Engineer: The target is a DUF3592 domain-containing protein from Klebsiella.

Target sequence: MEKYSGIIIRGPFYAMMAAVVFCFSRGFFLYWMIKRDPVATRASIVTYYPKTPNDRGEVSIVLTYNFSAEGEIYSKANQFMTINTVDRAKVYVGKEVPVIYYRANPKFSQLDYYHQELRQR

Starting antibody Fv, numbered sequentially along each chain: VH: QVQLVQSGAEVKKPGSSVKVSCKASGGTSDDYVISWVRQAPGQGLEYLGYIDVDPGVANYNEKFKGRVTITADKSTSTAYMELSSLRSEDTAVYYCARTDLYWGALNNPLEVWGQGTMVTVSS VL: DVVMTQSPLSLPVTLGQPASISCRSSQSLVMTDGDSVLNWFQQRPGQSPRRLIYKASDRDSGVPDRFSGSGSGTDFTLKISRVEAEDVGVYYCMQSFTVLYTFGQGTKLEIK

Structure prediction before any mutation:
């Protein structure tokens, strides 16, 4: 998913630690930015790729969504959600999904995982 | 290798309906979208809409909403486009085209096209 | 709706010379990974359209390397380094950023 480009550390332990810190920092920064002034909206799935169901009857969906904010269309790729396999038919191109974004810069967005539509059943 | 084969040419009177079929063969997946595109003689391409064949949910260009219906029969791997209340300006070649959803890279649209179906609307 | 505008609409070219077709979108087509979802299609006389380029610059399998796409955001270009007789036809750009796709008007390429 996220690239670890540009980090080369001779010690395997330090390389792994740096990669972990980098990943968490990016995720925390996105959430922190949005949380400053969040806007809830509805985005449309443009494309998706369903993964093989796991042993617990769940399937991981990798999707791209788009939404409009202030006359511009914004898109975000490589977004993940996990659903019960019985809900597979509820994922399709054009389906609306709940998204939150940072008001001052809608490029900062993510699925609204606290929304009941994205909760597992 | 995926191929799309469409039904044959049709001549229709104004006010009638036409239903064009698009059969997909050679694919291994049920995860794809069939799009419908038309081209009037000497004109450009015009997008009508699409269907996500599993679960069979369609969406339409607003210009044609109310006159166009797109459906799919998963058991026969066939998509259909029906255009009602035909007018002379609906005379066009109608194409189906396929977008696979297995593709891990985003947006690889309309990779495979059908041969086209000429629909002529005349009195 | 995202509007796609092509220029020129008619492009007469001498065999062996380069050709360039411009496409502009009314909105940015850039995804979060940096890719622009802009596609180029070729329609030879009497044939179905064929995709040449996807993601603004990626050539489809079997497309000669004399075809190249460039651009990002709102401005895109299809170039043919040396036009051959088989390149006659109409070229369309298409955005796939939204669920309902939009084509440009088309550029008719002809040999002078």
């Amino acid at each position: 998913m996220e690239k670890y480009s540009g980090i080369i550390i001779r010690g395997p332990f330090y390389a792994m630690m740096a990669a972990v810190v980098f990943c968490f920092s990016r995720g925390f920064f996105l959430y922190w930015m949005i949380k400053r002034d969040p806007v809830a909206t509805r985005a449309s799935i443009v494309t998706y790729y369903p993964k093989t169901p796991n042993d617990r009857g769940e399937v991981s969906i990798v999707l791209t969504y788009n939404f409009s904010a202030e006359g511009e269309i914004y898109s975000k790729a490589n977004q993940f959600m996990t659903i019960n396999t019985v809900d597979r038919a509820k994922v399709y191109v054009g389906k609306e999904v709940p998204v939150i974004y940072y008001r001052a810069n809608p490029k900062f967005s993510q699925l609204d995982y606290y929304h009941q539509e994205l909760r597992q059943r | 290798q995926v191929q799309l084969v469409q039904s044959g040419a049709e001549v229709k009177k104004p006010g009638s309906s036409v239903k064009v079929s698009c059969k997909a063969s050679g694919g291994t997946s049920d995860d794809y979208v069939i799009s419908w595109v038309r081209q009037a003689p000497g004109q450009g391409l015009e997008y009508l809409g699409y269907i996500d064949v599993d679960p069979g949910v369609a969406n339409y260009n607003e210009k044609f909403k109310g006159r166009v219906t797109i459906t799919a029969d998963k058991s026969t791997s066939t998509a259909y486009m029906e255009l009602s209340s035909l007018r002379s300006e609906d005379t066009a070649v109608y194409y189906c085209a396929r977008t696979d959803l297995y593709w891990g890279a985003l947006n690889n649209p309309l990779e495979v096209w059908g041969q086209g179906t000429m629909v002529t609307v005349s009195s | 709706d995202v509007v796609m505008t092509q220029s020129p609409l008619s492009l007469p070219v001498t065999l062996g010379q380069p050709a360039s077709i411009s496409c502009r979108s009314s909105q940015s087509l850039v995804m979060t990974d940096g890719d622009s979802v802009l596609n180029w299609f070729q329609q030879r006389p009497g044939q179905s359209p064929r995709r040449l380029i996807y993601k603004a610059s990626d050539r489809d399998s079997g497309v000669p390397d004399r075809f190249s796409g460039s651009g990002s955001g709102t401005d895109f270009t299809l170039k043919i380094s040396r036009v051959e007789a088989e390149d006659v036809g109409v070229y369309y750009c298409m955005q796939s950023f939204t669920v309902l796709y939009t084509f440009g008007q088309g550029t008719k390429l002809e040999i002078k």

Analyst: All structures and binding outcomes here are computed, not measured.

Engineer: Take H:D52V/H:Y102N, with H: marking the heavy chain, L: the light, and target residues unprefixed. H:Asp52 hydrogen-bonds to Tyr48 and the Val93 backbone and rests against Tyr92, while H:Tyr102 contacts Tyr49. Does this raise, lower or preserve binding?

Analyst: It sharply lowers predicted binding, and no reliable bound arrangement emerges. Valine cannot make aspartate's side-chain hydrogen bonds, though either change could be responsible. The starting design remains the current lead.

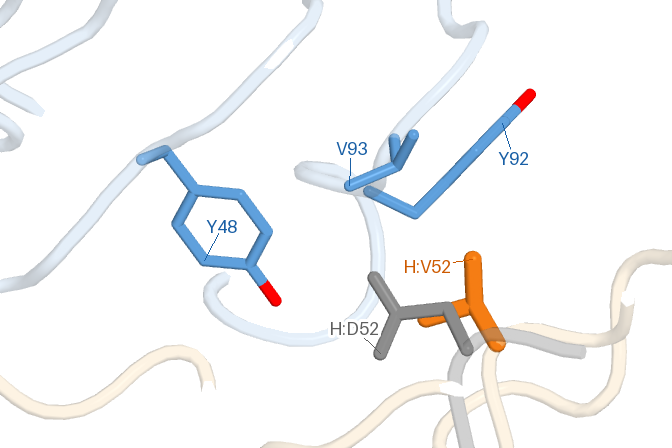
H:D52V near Tyr48, Tyr92 and Val93, with the old side chain gray, the new orange and target residues blue. Dashes in these pictures mark polar contacts in a single prediction; some don't hold up in repeat predictions, and the text doesn't count them.

Engineer: H:Asn107 has no consistent target contact. Would H:N107M leave binding unaffected?

Analyst: Yes, predicted binding is essentially unaffected. Methionine finds no lasting partner either, which probably explains it, although L:Val99 loses contact with Val93. The change is not kept.

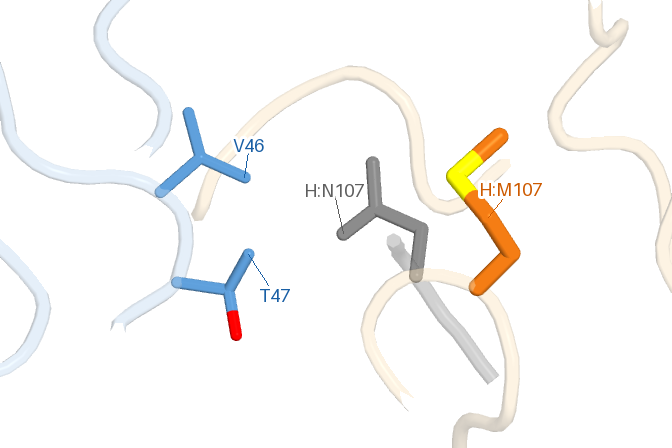
H:N107M near Val46 and Thr47.

Engineer: H:Trp103 only grazes Tyr49. How does predicted affinity respond to H:W103E?

Analyst: It rises, making this the current lead. Glutamate lies against Tyr49 and forms a salt bridge with Lys51, while L:Met31 leaves Thr64. An acid near that lysine seems more useful than a loosely engaged ring.

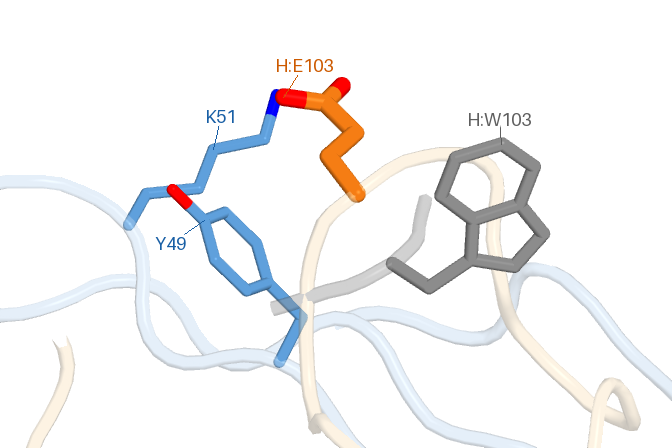
H:W103E with Tyr49 and Lys51, the old binder overlaid on the new pose.

Engineer: H:Tyr50 contacts Val93 and hydrogen-bonds to its backbone, and L:Met31 touches Ser75 and Ala77. Does H:Y50F/L:M31Y strengthen, weaken or preserve binding?

Analyst: It preserves predicted binding, so the current lead stands. H:Phe50 still meets Val93 without the hydrogen bond, and L:Tyr31 contacts Thr64 and Ser75. The lost hydroxyl may be dispensable, or the changes may offset each other.

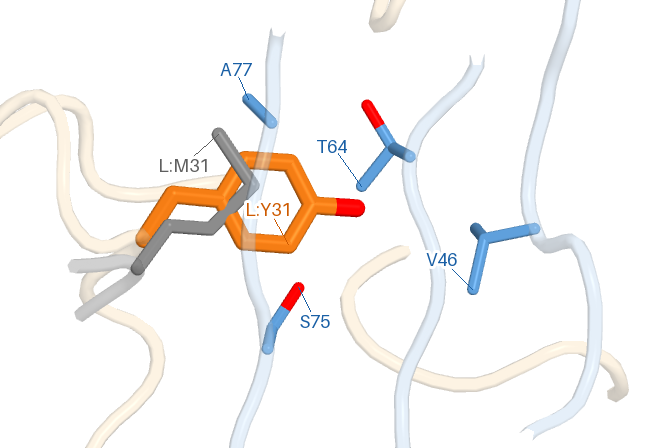
L:M31Y among Val46, Thr64, Ser75 and Ala77.

Engineer: In CDR-L3, L:Phe97 contacts Ile73, Tyr74 and Ser75, and its backbone hydrogen-bonds to Asn66. L:Val99 touches Val46 and Gly94. Is binding unaffected by L:F97I/L:V99P?

Analyst: No, predicted binding rises, and both changes are carried forward. Isoleucine keeps all those partners except Tyr74, and proline sits against Val46. Hydrogen bonds appear from H:Asn107 to Thr64 and from L:Gln27 to the Gly71 backbone. Proline may steady the loop, but neither change can be credited alone.

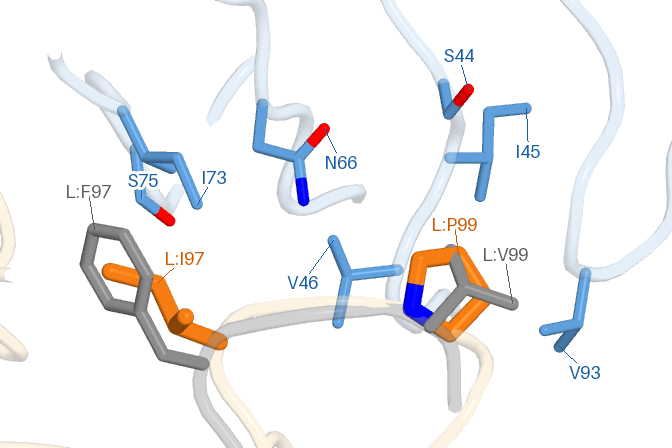
L:F97I/L:V99P with Val46, Asn66, Ile73 and Ser75.

Engineer: H:Asp54, in CDR-H2, merely brushes Tyr48, Arg88 and Val91. What does H:D54Y do to predicted affinity?

Analyst: It rises, and this variant becomes the current lead. Tyrosine lies against the helical residues Arg88 and Ala89, plausibly covering surface that the short aspartate cannot. Elsewhere, the bond from H:Asn107 to Thr64 disappears.

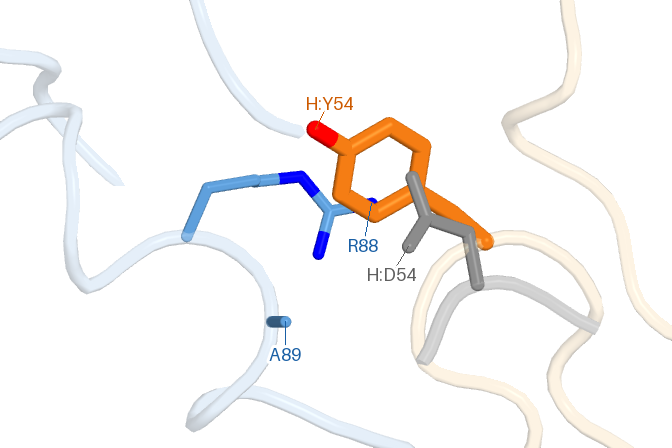
H:D54Y beside Arg88 and Ala89.

Engineer: H:Val57 leans on Tyr92. Does H:V57P raise, lower or maintain binding?

Analyst: It greatly lowers predicted binding, so valine stays. Proline still touches Tyr92, but H:Asp52 loses its packing against Tyr48, and H:Pro55 leaves Ala89. Proline's constrained backbone may distort CDR-H2.

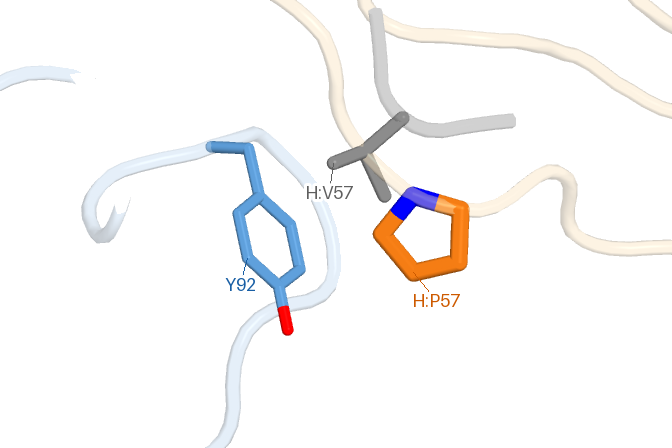
H:V57P beside Tyr92.

Engineer: H:Asp52 bonds to Tyr48 and the Val93 backbone, while H:Leu106 lies along the strand residues Thr47, Tyr48 and Tyr49. Would H:D52L/H:L106T leave binding as it is?

Analyst: No, predicted binding drops steeply, and the variant is discarded. No dependable complex is modelled. Losing aspartate's hydrogen bonds and shrinking H:Leu106 could both contribute.

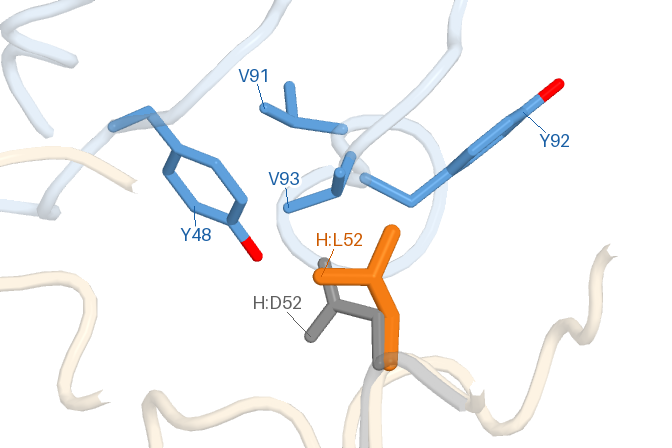
H:D52L near Tyr48, Tyr92 and Val93, the variant overlaid on the earlier design's pose.

Engineer: H:Tyr54 covers Arg88 and Ala89, and H:Leu106 spans Thr47 to Tyr49. Describe predicted affinity after H:Y54F/H:L106T.

Analyst: It falls, and neither change is kept. Phenylalanine retains both helix contacts, whereas threonine trades leucine's partners for Val46. That makes threonine the likelier cause, though it is not isolated here.

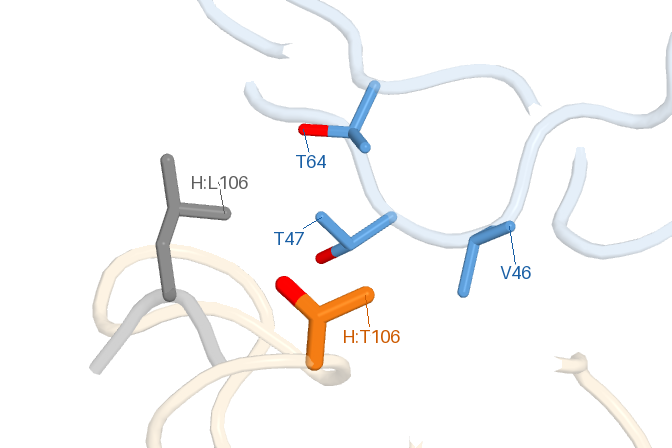
H:L106T with Val46, Thr47 and Thr64, the old binder overlaid on the new pose.

Engineer: H:Leu101, in CDR-H3, rests on Tyr48. Does H:L101Y improve, reduce or preserve binding?

Analyst: It reduces predicted binding, so leucine stays. Tyrosine hydrogen-bonds to Tyr48 and reaches Tyr49, but H:Leu106 loses Thr47 and Tyr48 as H:Ala105 takes them up. The larger ring seems to rearrange the loop at a net cost.

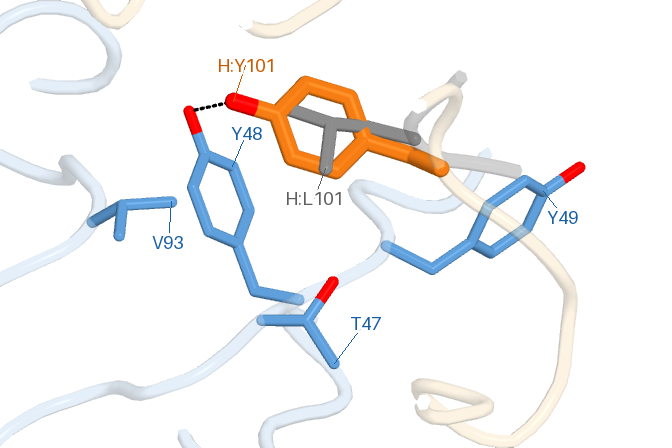
H:L101Y among Thr47, Tyr48, Tyr49 and Val93.

Engineer: H:Tyr50 holds Val93, and H:Leu106 covers Thr47 to Tyr49. Is binding unchanged by H:Y50R/H:L106N?

Analyst: No, predicted binding drops heavily, and the current lead stands. Arginine touches Val93 without the hydrogen bond. Asparagine contacts Thr47 and Tyr49 and bonds to Thr47 through its backbone, but misses Tyr48. Burying a charge or an amide may be costly at these positions.

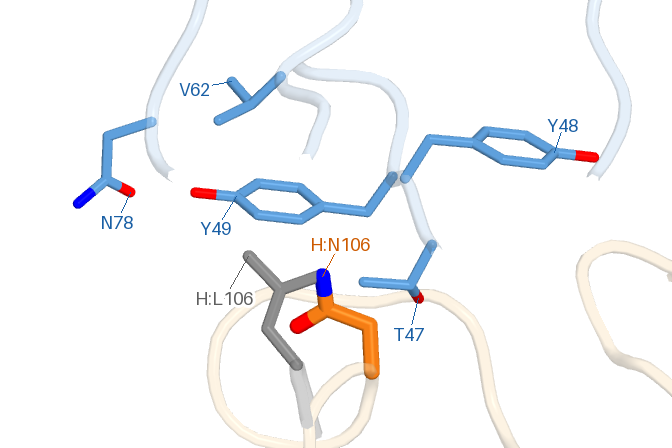
H:L106N near Thr47, Tyr48 and Tyr49.

Engineer: With H:Leu106 on that same stretch, how does H:L106F alone affect predicted affinity?

Analyst: It holds steady, and leucine is retained. Phenylalanine keeps the strand contacts and adds Val62 and Leu63. Leucine apparently supplies enough hydrophobic surface already.

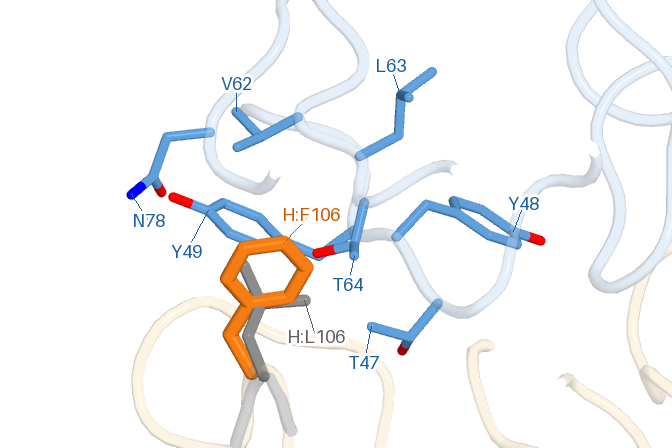
H:L106F with Thr47, Tyr48, Tyr49, Val62 and Leu63.

Engineer: H:Asp52 sits against Tyr48 and Tyr92, bonding to Tyr48 and the Val93 backbone. Does H:D52E raise, lower or preserve binding?

Analyst: It lowers predicted binding severely, so aspartate stays. Glutamate makes the same contacts, leaving the loss unexplained by them. Its extra methylene may strain a site fitted to aspartate.

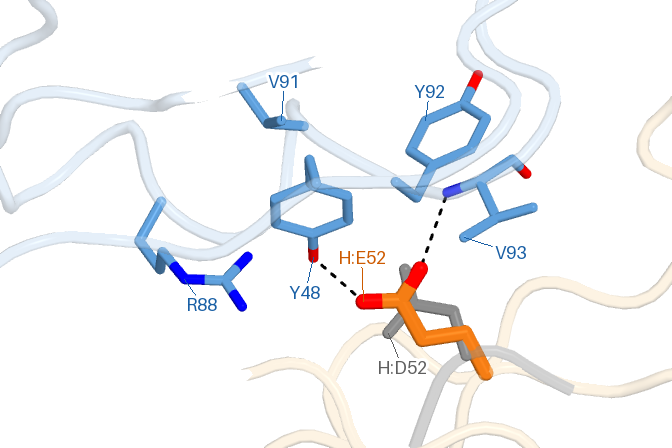
H:D52E among Tyr48, Arg88, Tyr92 and Val93.

Engineer: H:Tyr50 both touches and hydrogen-bonds to Val93. Would H:Y50V leave binding unaffected?

Analyst: No, predicted binding drops, and the change is set aside. Valine makes no stable target contact, probably because it is too short. H:Val33 now touches Val93 and H:Asn59 bonds to that residue's backbone, apparently without making up the loss.

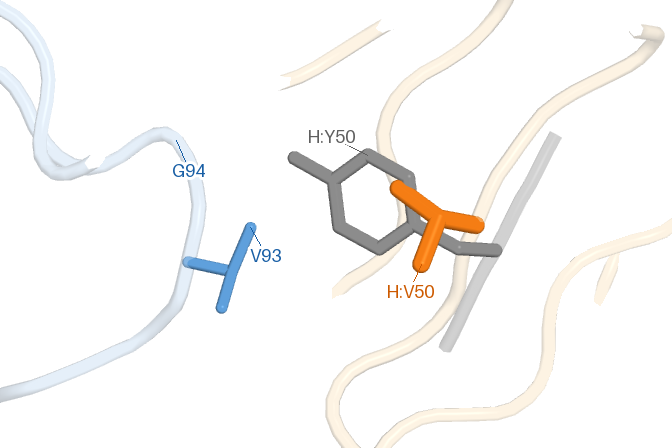
H:Y50V near Val93 and Gly94.

Engineer: H:Asp31 touches Pro50 and forms a salt bridge with Arg88, while L:Pro99 meets Val46 and Gly94. What happens to predicted affinity with H:D31Q/L:P99S?

Analyst: It stays about level, leaving the current lead in place. Glutamine hydrogen-bonds to Arg88, perhaps replacing the salt bridge, while serine only skims the target. Neither the charge nor the proline looks essential in this pairing.

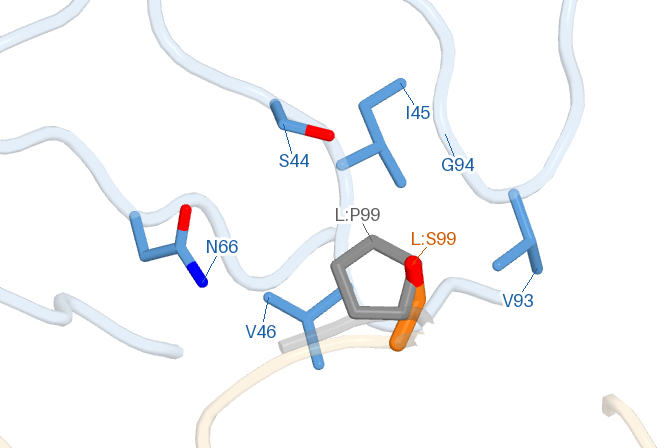
L:P99S near Ile45, Val46, Val93 and Gly94.

Engineer: H:Asp52 bonds to Tyr48 and Val93, whereas H:Asn107 scarcely reaches Thr47 and Thr64. Does binding stay the same with H:D52I/H:N107Y, rise or fall?

Analyst: Predicted binding falls drastically, with no trustworthy docked structure, and the pair is dropped. Isoleucine's lack of a polar group is the likelier cause, given the other replacements of H:Asp52, though tyrosine's bulk may contribute.

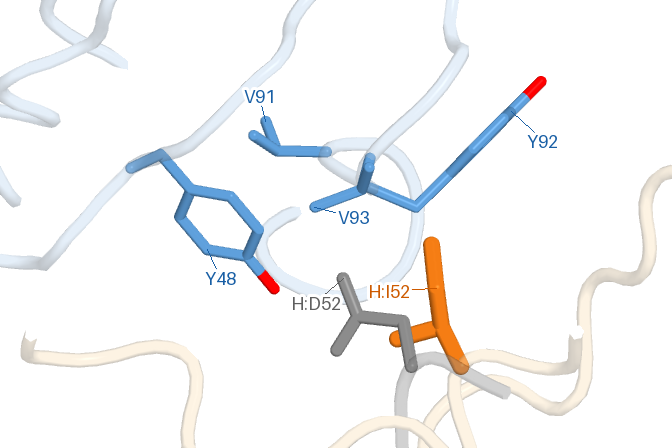
H:D52I near Tyr48, Val91, Tyr92 and Val93.

Engineer: H:Tyr50 engages Val93, and H:Leu106 lines Thr47 to Tyr49. Is it true that H:Y50L/H:L106M leaves binding unaffected?

Analyst: Yes, predicted binding is essentially unchanged, and the current lead remains. Leucine reaches Val93, H:Asn59 takes over the hydrogen bond to its backbone, and methionine keeps the strand contacts. Sufficiently long hydrophobic side chains seem to serve at both positions.

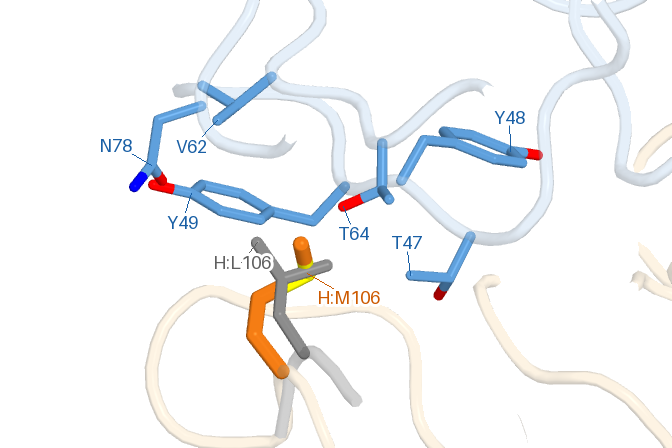
H:L106M with Thr47, Tyr48 and Tyr49.

Engineer: Which design is best overall?

Analyst: The one carrying H:D54Y/H:W103E/L:F97I/L:V99P, which is predicted to bind far better than the start, with a confidently modelled interface.

Its sequence: VH: QVQLVQSGAEVKKPGSSVKVSCKASGGTSDDYVISWVRQAPGQGLEYLGYIDVYPGVANYNEKFKGRVTITADKSTSTAYMELSSLRSEDTAVYYCARTDLYEGALNNPLEVWGQGTMVTVSS VL: DVVMTQSPLSLPVTLGQPASISCRSSQSLVMTDGDSVLNWFQQRPGQSPRRLIYKASDRDSGVPDRFSGSGSGTDFTLKISRVEAEDVGVYYCMQSITPLYTFGQGTKLEIK

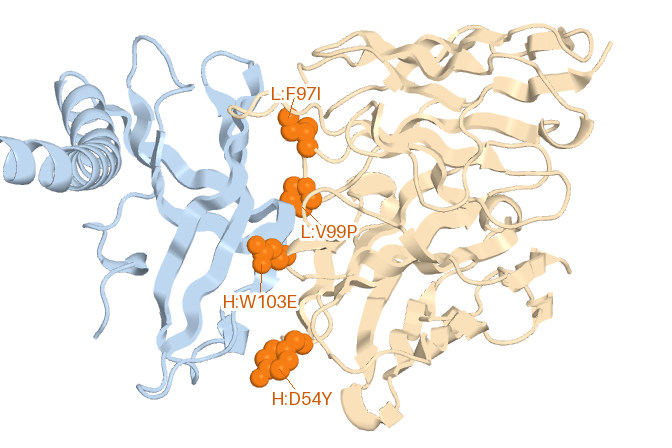
The final complex, with the target pale blue, the binder pale orange and side chains that differ from the start as orange spheres.

Engineer: What does this target want from a binder?

Analyst: The predictions favor a heavy chain that grips both the Thr47 to Tyr49 strand and the loop bearing Tyr92 and Val93. H:Asp52 links them and looks least tolerant, since every variant replacing it fares far worse, even with glutamate. H:50 suits an aromatic or leucine that reaches Val93, and H:106 suits leucine, phenylalanine or methionine along the strand.

They also favor tyrosine at H:54 against Arg88 and Ala89, and glutamate at H:103 beside Tyr49, although its Lys51 salt bridge is absent from the final model. L:Ile97 and L:Pro99 help as a pair, against Ile73 and Val46 respectively.

They argue against proline at H:57, tyrosine at H:101 and valine at H:50, and, less certainly because the changes come in pairs, against arginine at H:50 and small polar residues at H:106. Extra contacts alone do not ensure better predicted binding, especially when neighboring residues lose theirs.